# Editing a helical minibinder against a DUF1016 domain protein

The starting design was a 72-residue minibinder that laid two helices across a mostly helical patch of its target, a DUF1016 N-terminal domain-containing protein from Dysosmobacter sp.

Target: MKQQNIPCAAAQKGEAMNVKKAADYSVMYRKLTEILARNLSQMDEIYAIGKAVSHRPEKGAAVAAAEFLQTNLPDRTGFSPRNVRRMRDFYKVYENDKLLLRLAMKIGWTLNVVIVEAALARDERK

Starting binder: SEEEEEREAYRALRRLADYLLAYYERMRRKRKFRAIRRARRLFEQLRELMREELSEEHFEKLDRIIEERLRQ

Co-folded model of the target and the binder:
Amino acid sequence: MKQQNIPCAAAQKGEAMNVKKAADYSVMYRKLTEILARNLSQMDEIYAIGKAVSHRPEKGAAVAAAEFLQTNLPDRTGFSPRNVRRMRDFYKVYENDKLLLRLAMKIGWTLNVVIVEAALARDERK
Amino acid sequence: SEEEEEREAYRALRRLADYLLAYYERMRRKRKFRAIRRARRLFEQLRELMREELSEEHFEKLDRIIEERLRQ
Repeated sequence: MKQQNIPCAAAQKGEAMNVKKAADYSVMYRKLTEILARNLSQMDEIYAIGKAVSHRPEKGAAVAAAEFLQTNLPDRTGFSPRNVRRMRDFYKVYENDKLLLRLAMKIGWTLNVVIVEAALARDERK
Repeated sequence: SEEEEEREAYRALRRLADYLLAYYERMRRKRKFRAIRRARRLFEQLRELMREELSEEHFEKLDRIIEERLRQ
């Protein structure tokens, strides 16, 4: 593998191999890196990741984000593409309702996966 | 105001309850017994949140709605 386009700077690794292959997800990756550095609670992290991924509406964004997270955090679980898509959906369901989000934050991820799926299934009928 | 905040909390929790009820009713029709059991546990978590956020009057109102739909 030729690492031509990589260099460089100290912490550049993430951009080297995926410069062109990533369809230019560099802004999303920078946001994900910042989120991980903040040491948020589980639910705050999920919301922030979902927000960062929602910046790119195409389906490939969740897959790219999942690969980035798995590569940079190989010892953590929960970053499958399916679960990252759920985080994006969680953000979308709650982004415009701060009280609902605060309440959702208290009930944890398992219940929110159920609620978000039910909410989006209802929206499919519009 | 404090009364307006209470009404907003009721409406928000009602939406969460409606989503979980819709899921429960769908899983019951499909006879998905694991999902039914999971939903009942999740209603217990929702009730705990309802006790924290709602007045006694609103808690009883929402709990009655949940109980009636769970019986159907």

From binder helix 1, A12, L13, L16, Y19, L20 and Y23 covered a hydrophobic stretch including target L100, L103, L111 and I115. Helix 2 added L42 and L49, while binder R15 and E53 formed salt bridges. All structures and binding outcomes here came from computation, not measurement. Each mutant was built on and compared with the reference, meaning the best design so far.

## 1. E52A/E53H

On helix 2, E52 grazed target K106, while E53 paired with target R102 and K106 and leaned on L103. The double mutant ranked far lower and could not be placed confidently on the target. Lost charge pairing may have contributed, but the two edits' effects were not separable.

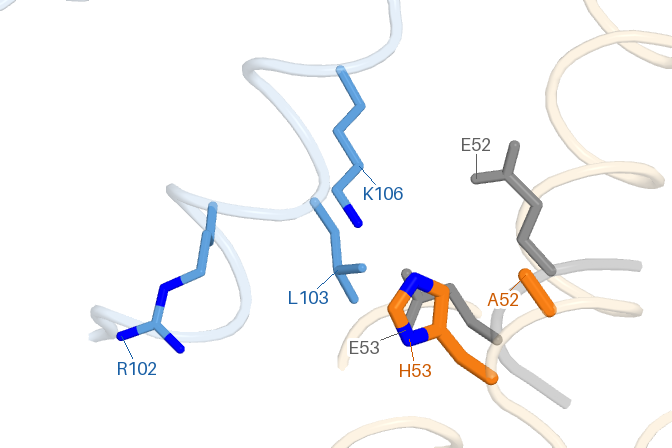
E52A/E53H near target R102, L103 and K106, with old side chains gray, new ones orange and target residues blue. Each close-up shows one of several predicted models, with close polar atoms joined by dashes; the text counts only contacts that most of the models share.

## 2. E53D

This edit shortened the acid that reached target R102, L103 and K106. It was predicted to be deleterious, and no reliable bound arrangement emerged. Since the charge was retained, side-chain reach probably mattered.

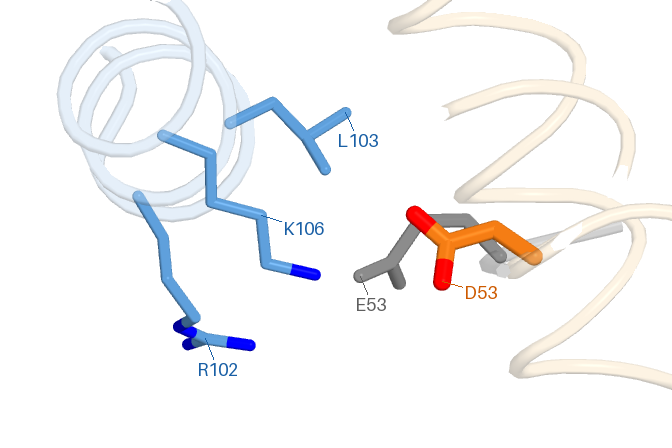
E53D beside target R102, L103 and K106.

## 3. L16R

L16 on helix 1 nestled against target Y94, L100 and I115. Arginine made a poorer predicted binder. Its placement was uncertain, but burying a charge among those nonpolar neighbors would likely be costly.

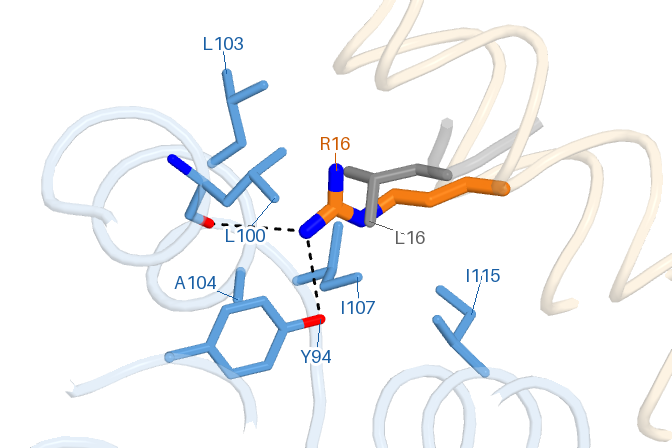
L16R among target Y94, L100, L103 and I115.

## 4. A22E

A22 on helix 1 had no persistent target contact. The glutamate mutant ranked higher and became the reference. E22 formed a salt bridge with target R122, a possible benefit in this background, though not necessarily an essential contact.

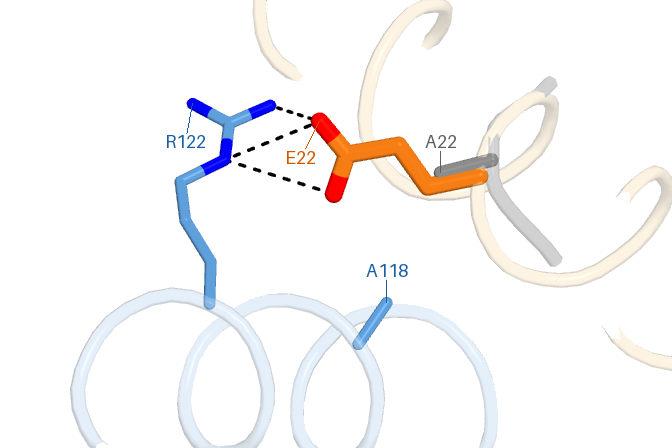
A22E near target A118 and R122.

## 5. Q45E

Q45 on helix 2 only brushed target I107 and L111. Swapping its amide for an acid gave a far better predicted binder, which was carried forward. E45 packed against target L111 and hydrogen-bonded to the backbone of loop residue G108, while binder L42 gained target T110. A carboxylate is a strong acceptor for backbone NH groups, so it plausibly anchored helix 2 at this loop.

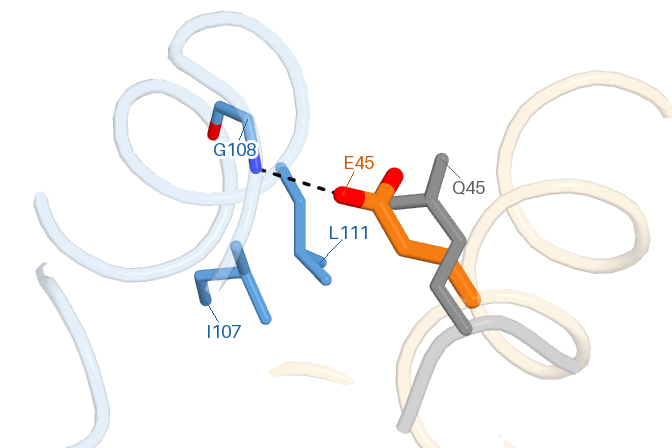
Q45E beside target I107, G108 and L111.

## 6. R15W

R15 on helix 1 formed a salt bridge with target D97. Tryptophan, introduced alone, ranked far lower. It lay against target L100, I115 and A119, and binder Y19 gained a hydrogen bond to target R122, but binder L42 lost target V114. Binder R26 also moved away from the like-charged target R125. In this background, the gains apparently did not repay the lost bridge and shifted packing.

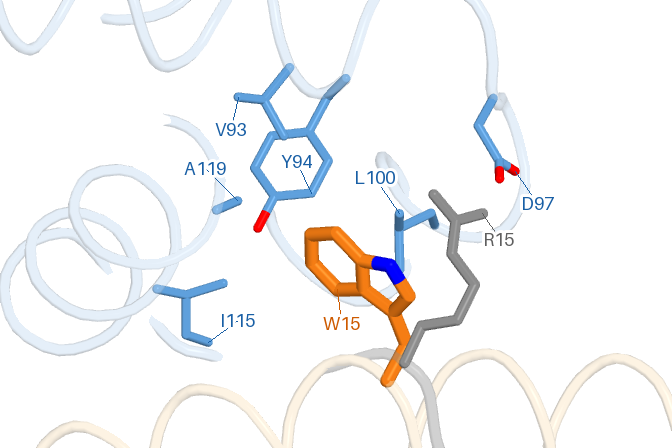
R15W with target D97, L100, I115 and A119.

## 7. E53M

Methionine replaced the glutamate bridging target R102 and K106. The edit was predicted to be strongly deleterious, leaving no trustworthy model of the complex. Length without a polar tip seemed insufficient beside these basic residues.

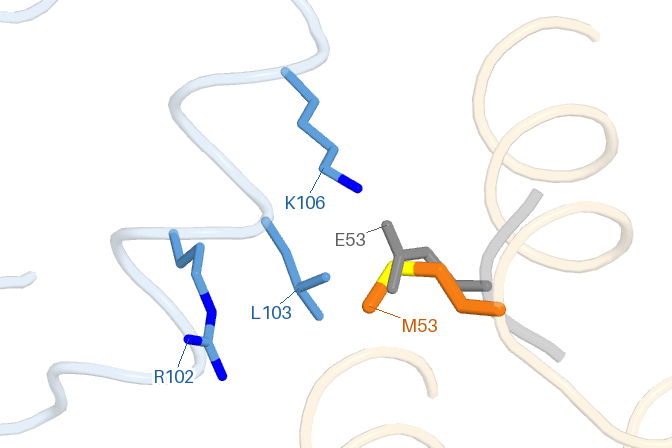
E53M near target R102, L103 and K106.

## 8. Y19L

Y19 on helix 1 rested on target I115, A118, A119 and R122. The leucine mutant ranked lower. It kept the hydrophobic contacts but lost R122, suggesting that a purely aliphatic side chain served this partly polar spot less well.

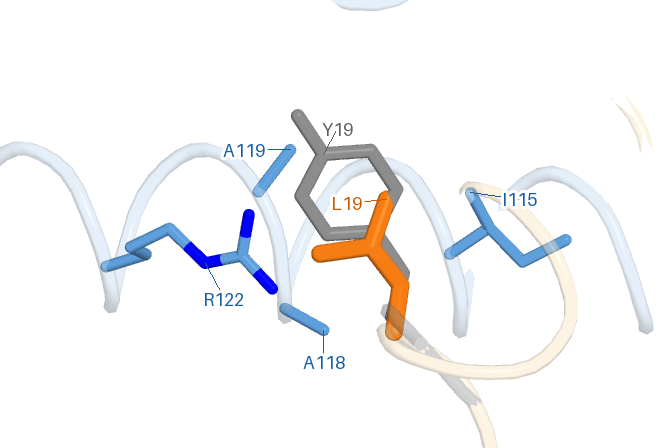
Y19L against target I115, A118, A119 and R122.

## 9. R15E

This edit reversed the charge that had paired with target D97. The result was a far poorer predicted binder. E15 touched target L100 but sat close to D97, probably repelling it. Although binder L16 gained target L103, helix 2 lost both the E45 bond to target G108 and the L42 contact with target T110.

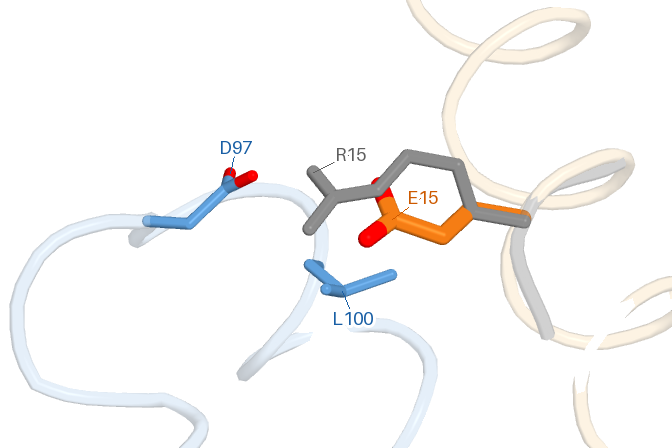
R15E beside target D97 and L100.

## 10. L42F

L42 on helix 2 covered target T110, L111 and V114. Phenylalanine was predicted to be beneficial and joined the reference. The ring kept the same partners, while binder E45 gained target I107 and binder R26 no longer sat near target R125. The benefit may have come from subtly reseating the binder.

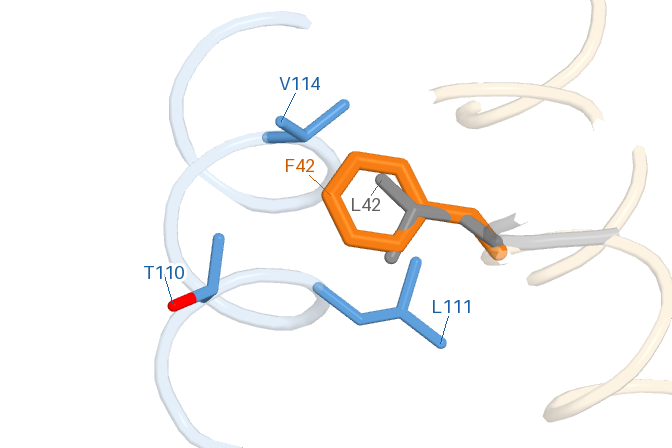
L42F against target T110, L111 and V114.

## 11. E22A

This reversion removed the acid paired with target R122. It was predicted to be neutral, so the reference kept E22. A22 made no lasting contact, and binder R26 lost a salt bridge to target E117. Both bridges appeared dispensable in this background.

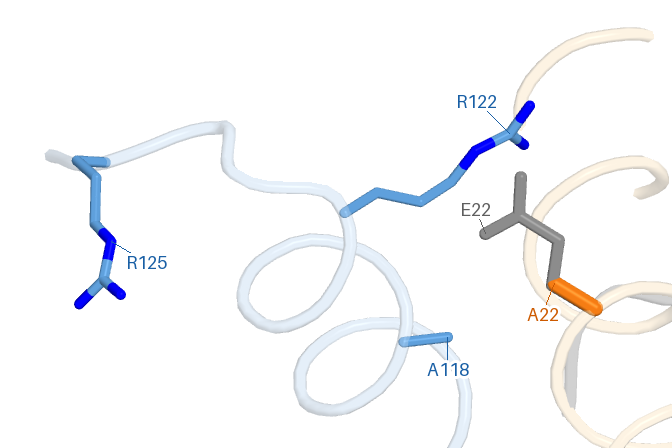
E22A near target A118, R122 and R125.

## 12. Y23A/F42D

Y23 on helix 1 touched target V114, and F42 covered target T110, L111 and V114. Replacing both rings left the ranking about level and the reference unchanged. A23 skimmed target V114 and A118, and D42 retained only L111. Binder L20 picked up target V114 and I115, perhaps compensating, although binder L16 lost I115. The contacts did not fully explain this tolerance.

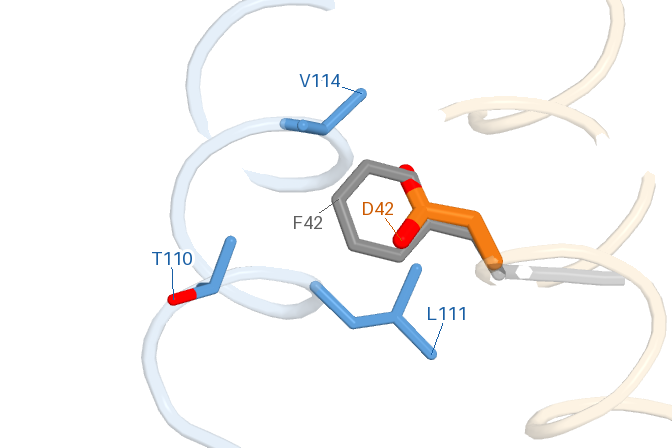
F42D beside target T110, L111 and V114.

## 13. E45M/E52R

E45 bonded to the target G108 backbone and contacted I107 and L111, while E52 lightly touched target K106. The pair of edits ranked lower. M45 barely reached I107 and L111, and R52 found no stable partner. The missing hydrogen bond was a likely cause, though an added positive charge near K106 could also have hurt.

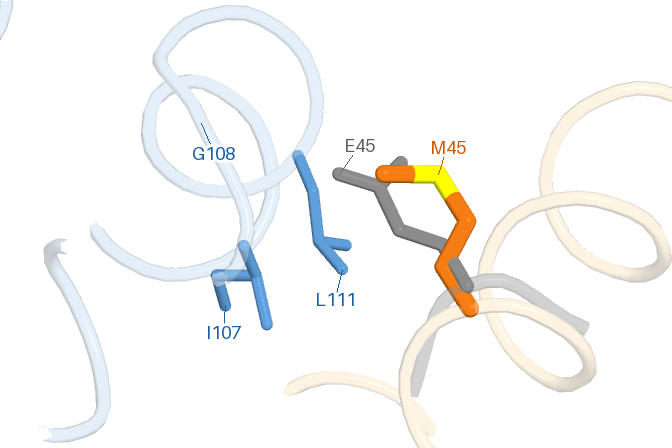
E45M near target I107, G108 and L111.

## 14. E22R/F42M

E22 paired with target R122, and F42 sat over target T110, L111 and V114. This mutant was a poorer predicted binder. M42 kept the ring's partners, but R22 held no steady contact and binder Y19 lost target R122. Repulsion from R122 was plausible, although neither edit was tested alone.

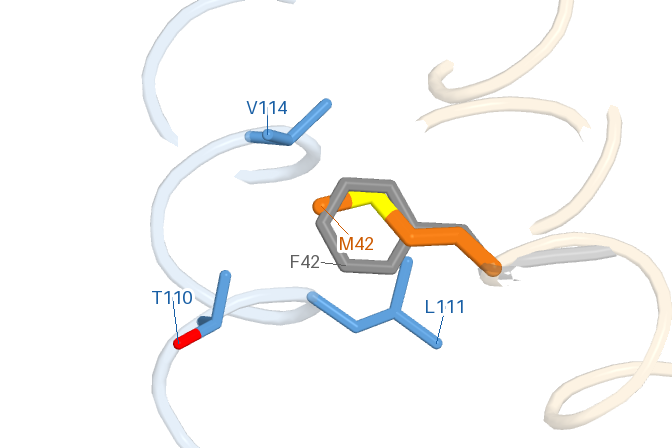
F42M against target T110, L111 and V114.

## 15. E53Q

In the current reference, E53 contacted target L103 and formed a salt bridge with K106. Glutamine was predicted to be neutral and was not adopted. Q53 kept L103 without the bridge. Taken with the aspartate and methionine mutants, this suggested that length plus a polar tip mattered more than charge, though the backgrounds differed.

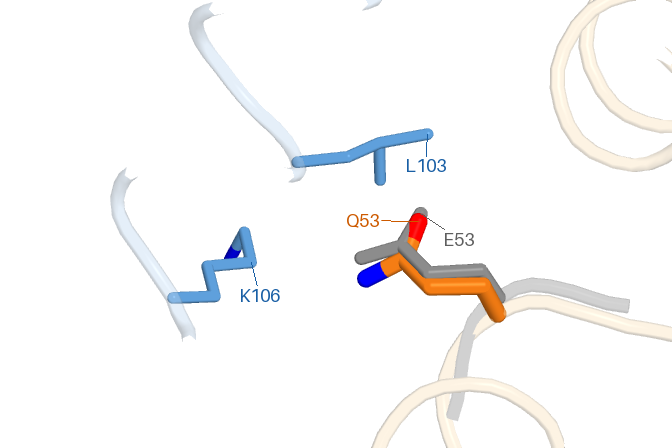
E53Q beside target L103 and K106.

## 16. L16E/Y19F

L16 was seated against target Y94, L100 and I115, and Y19 against target I115, A118, A119 and R122. Together the edits ranked far lower, with no dependable binding geometry. As with L16R, a charge in the hydrophobic patch was the main suspect, but losing the tyrosine hydroxyl may have contributed.

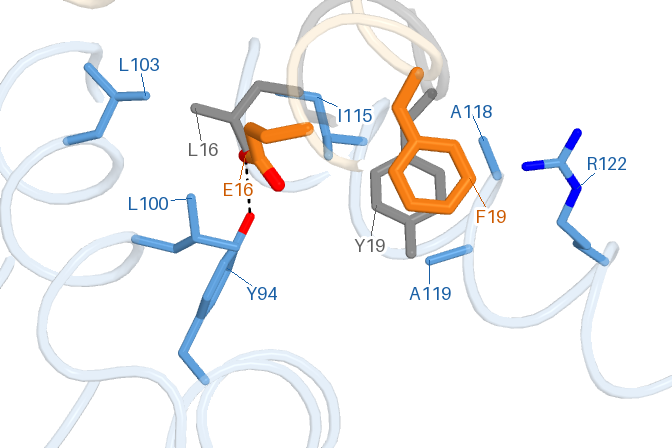
L16E/Y19F among target Y94, L100, I115, A119 and R122.

## 17. D18N

D18 on helix 1 made only glancing contact with target R122. The asparagine mutant ranked about the same, and the reference stood. N18 had no consistent partner, as expected for a peripheral position.

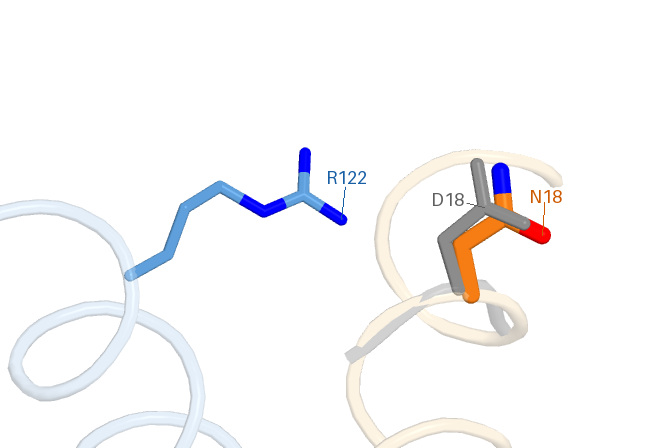
D18N near target R122.

## 18. R15W/Y19N

R15 paired with target D97, while Y19 lay on target I115, A118, A119 and R122. The combination was a better predicted binder and became the reference. W15 spread over target V93, Y94, L100, I115 and A119. N19 still touched I115 and A119, and hydrogen-bonded to the A119 backbone and to R122. Binder E22 also gained packing against target R122.

R15W alone had ranked far lower, so the smaller residue at 19 may have made room for the indole. However, Y19N was never tried alone, and F42 had arrived in between.

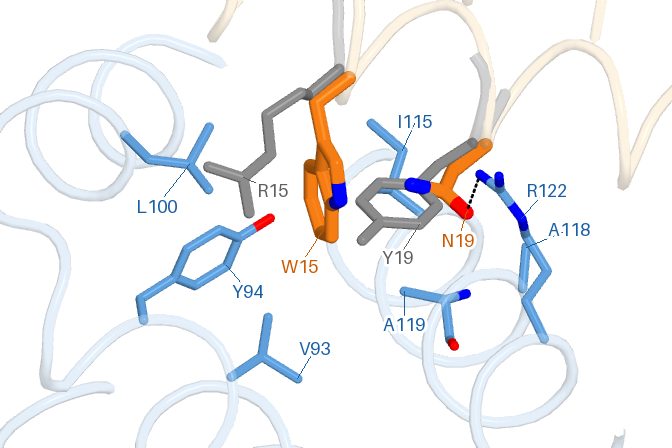
R15W/Y19N with target V93, Y94, L100, I115, A119 and R122.

## The best design and what the target favored

The best design carried R15W/Y19N/A22E/L42F/Q45E. It ranked far higher than the start, with a confidently predicted interface.

Final binder: SEEEEEREAYRALRWLADNLLEYYERMRRKRKFRAIRRARRFFEELRELMREELSEEHFEKLDRIIEERLRQ

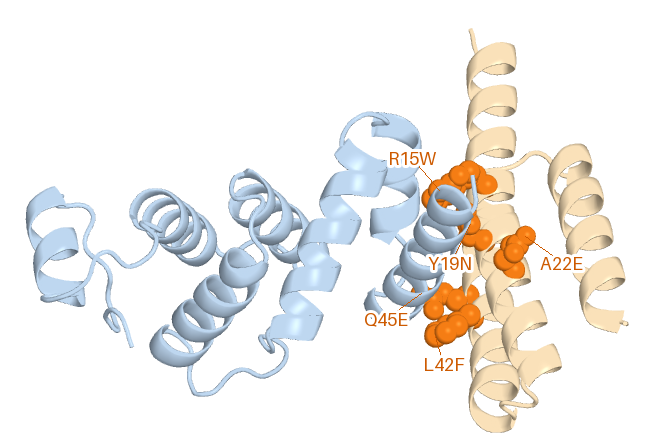
The final complex, with the target pale blue, the binder pale orange and side chains that differ from the start as orange spheres.

The predictions favored a hydrophobic center, with binder L16 against target L100 and I115, supported by A12, L13, L20 and L49. Phenylalanine was preferred to leucine at binder position 42, although its removal together with Y23 was tolerated. Tryptophan at 15 was favored only in the mutant that also had a small, hydrogen-bonding asparagine at 19.

Around that center, the predictions favored glutamate at binder position 45 to meet the target G108 backbone, and a long polar residue, glutamate or glutamine, at 53. An acid at 22, near target R122 and R125, helped early but later appeared optional. They argued against charge at binder position 16, an acid at 15, leucine at 19, and a shortened or nonpolar side chain at 53.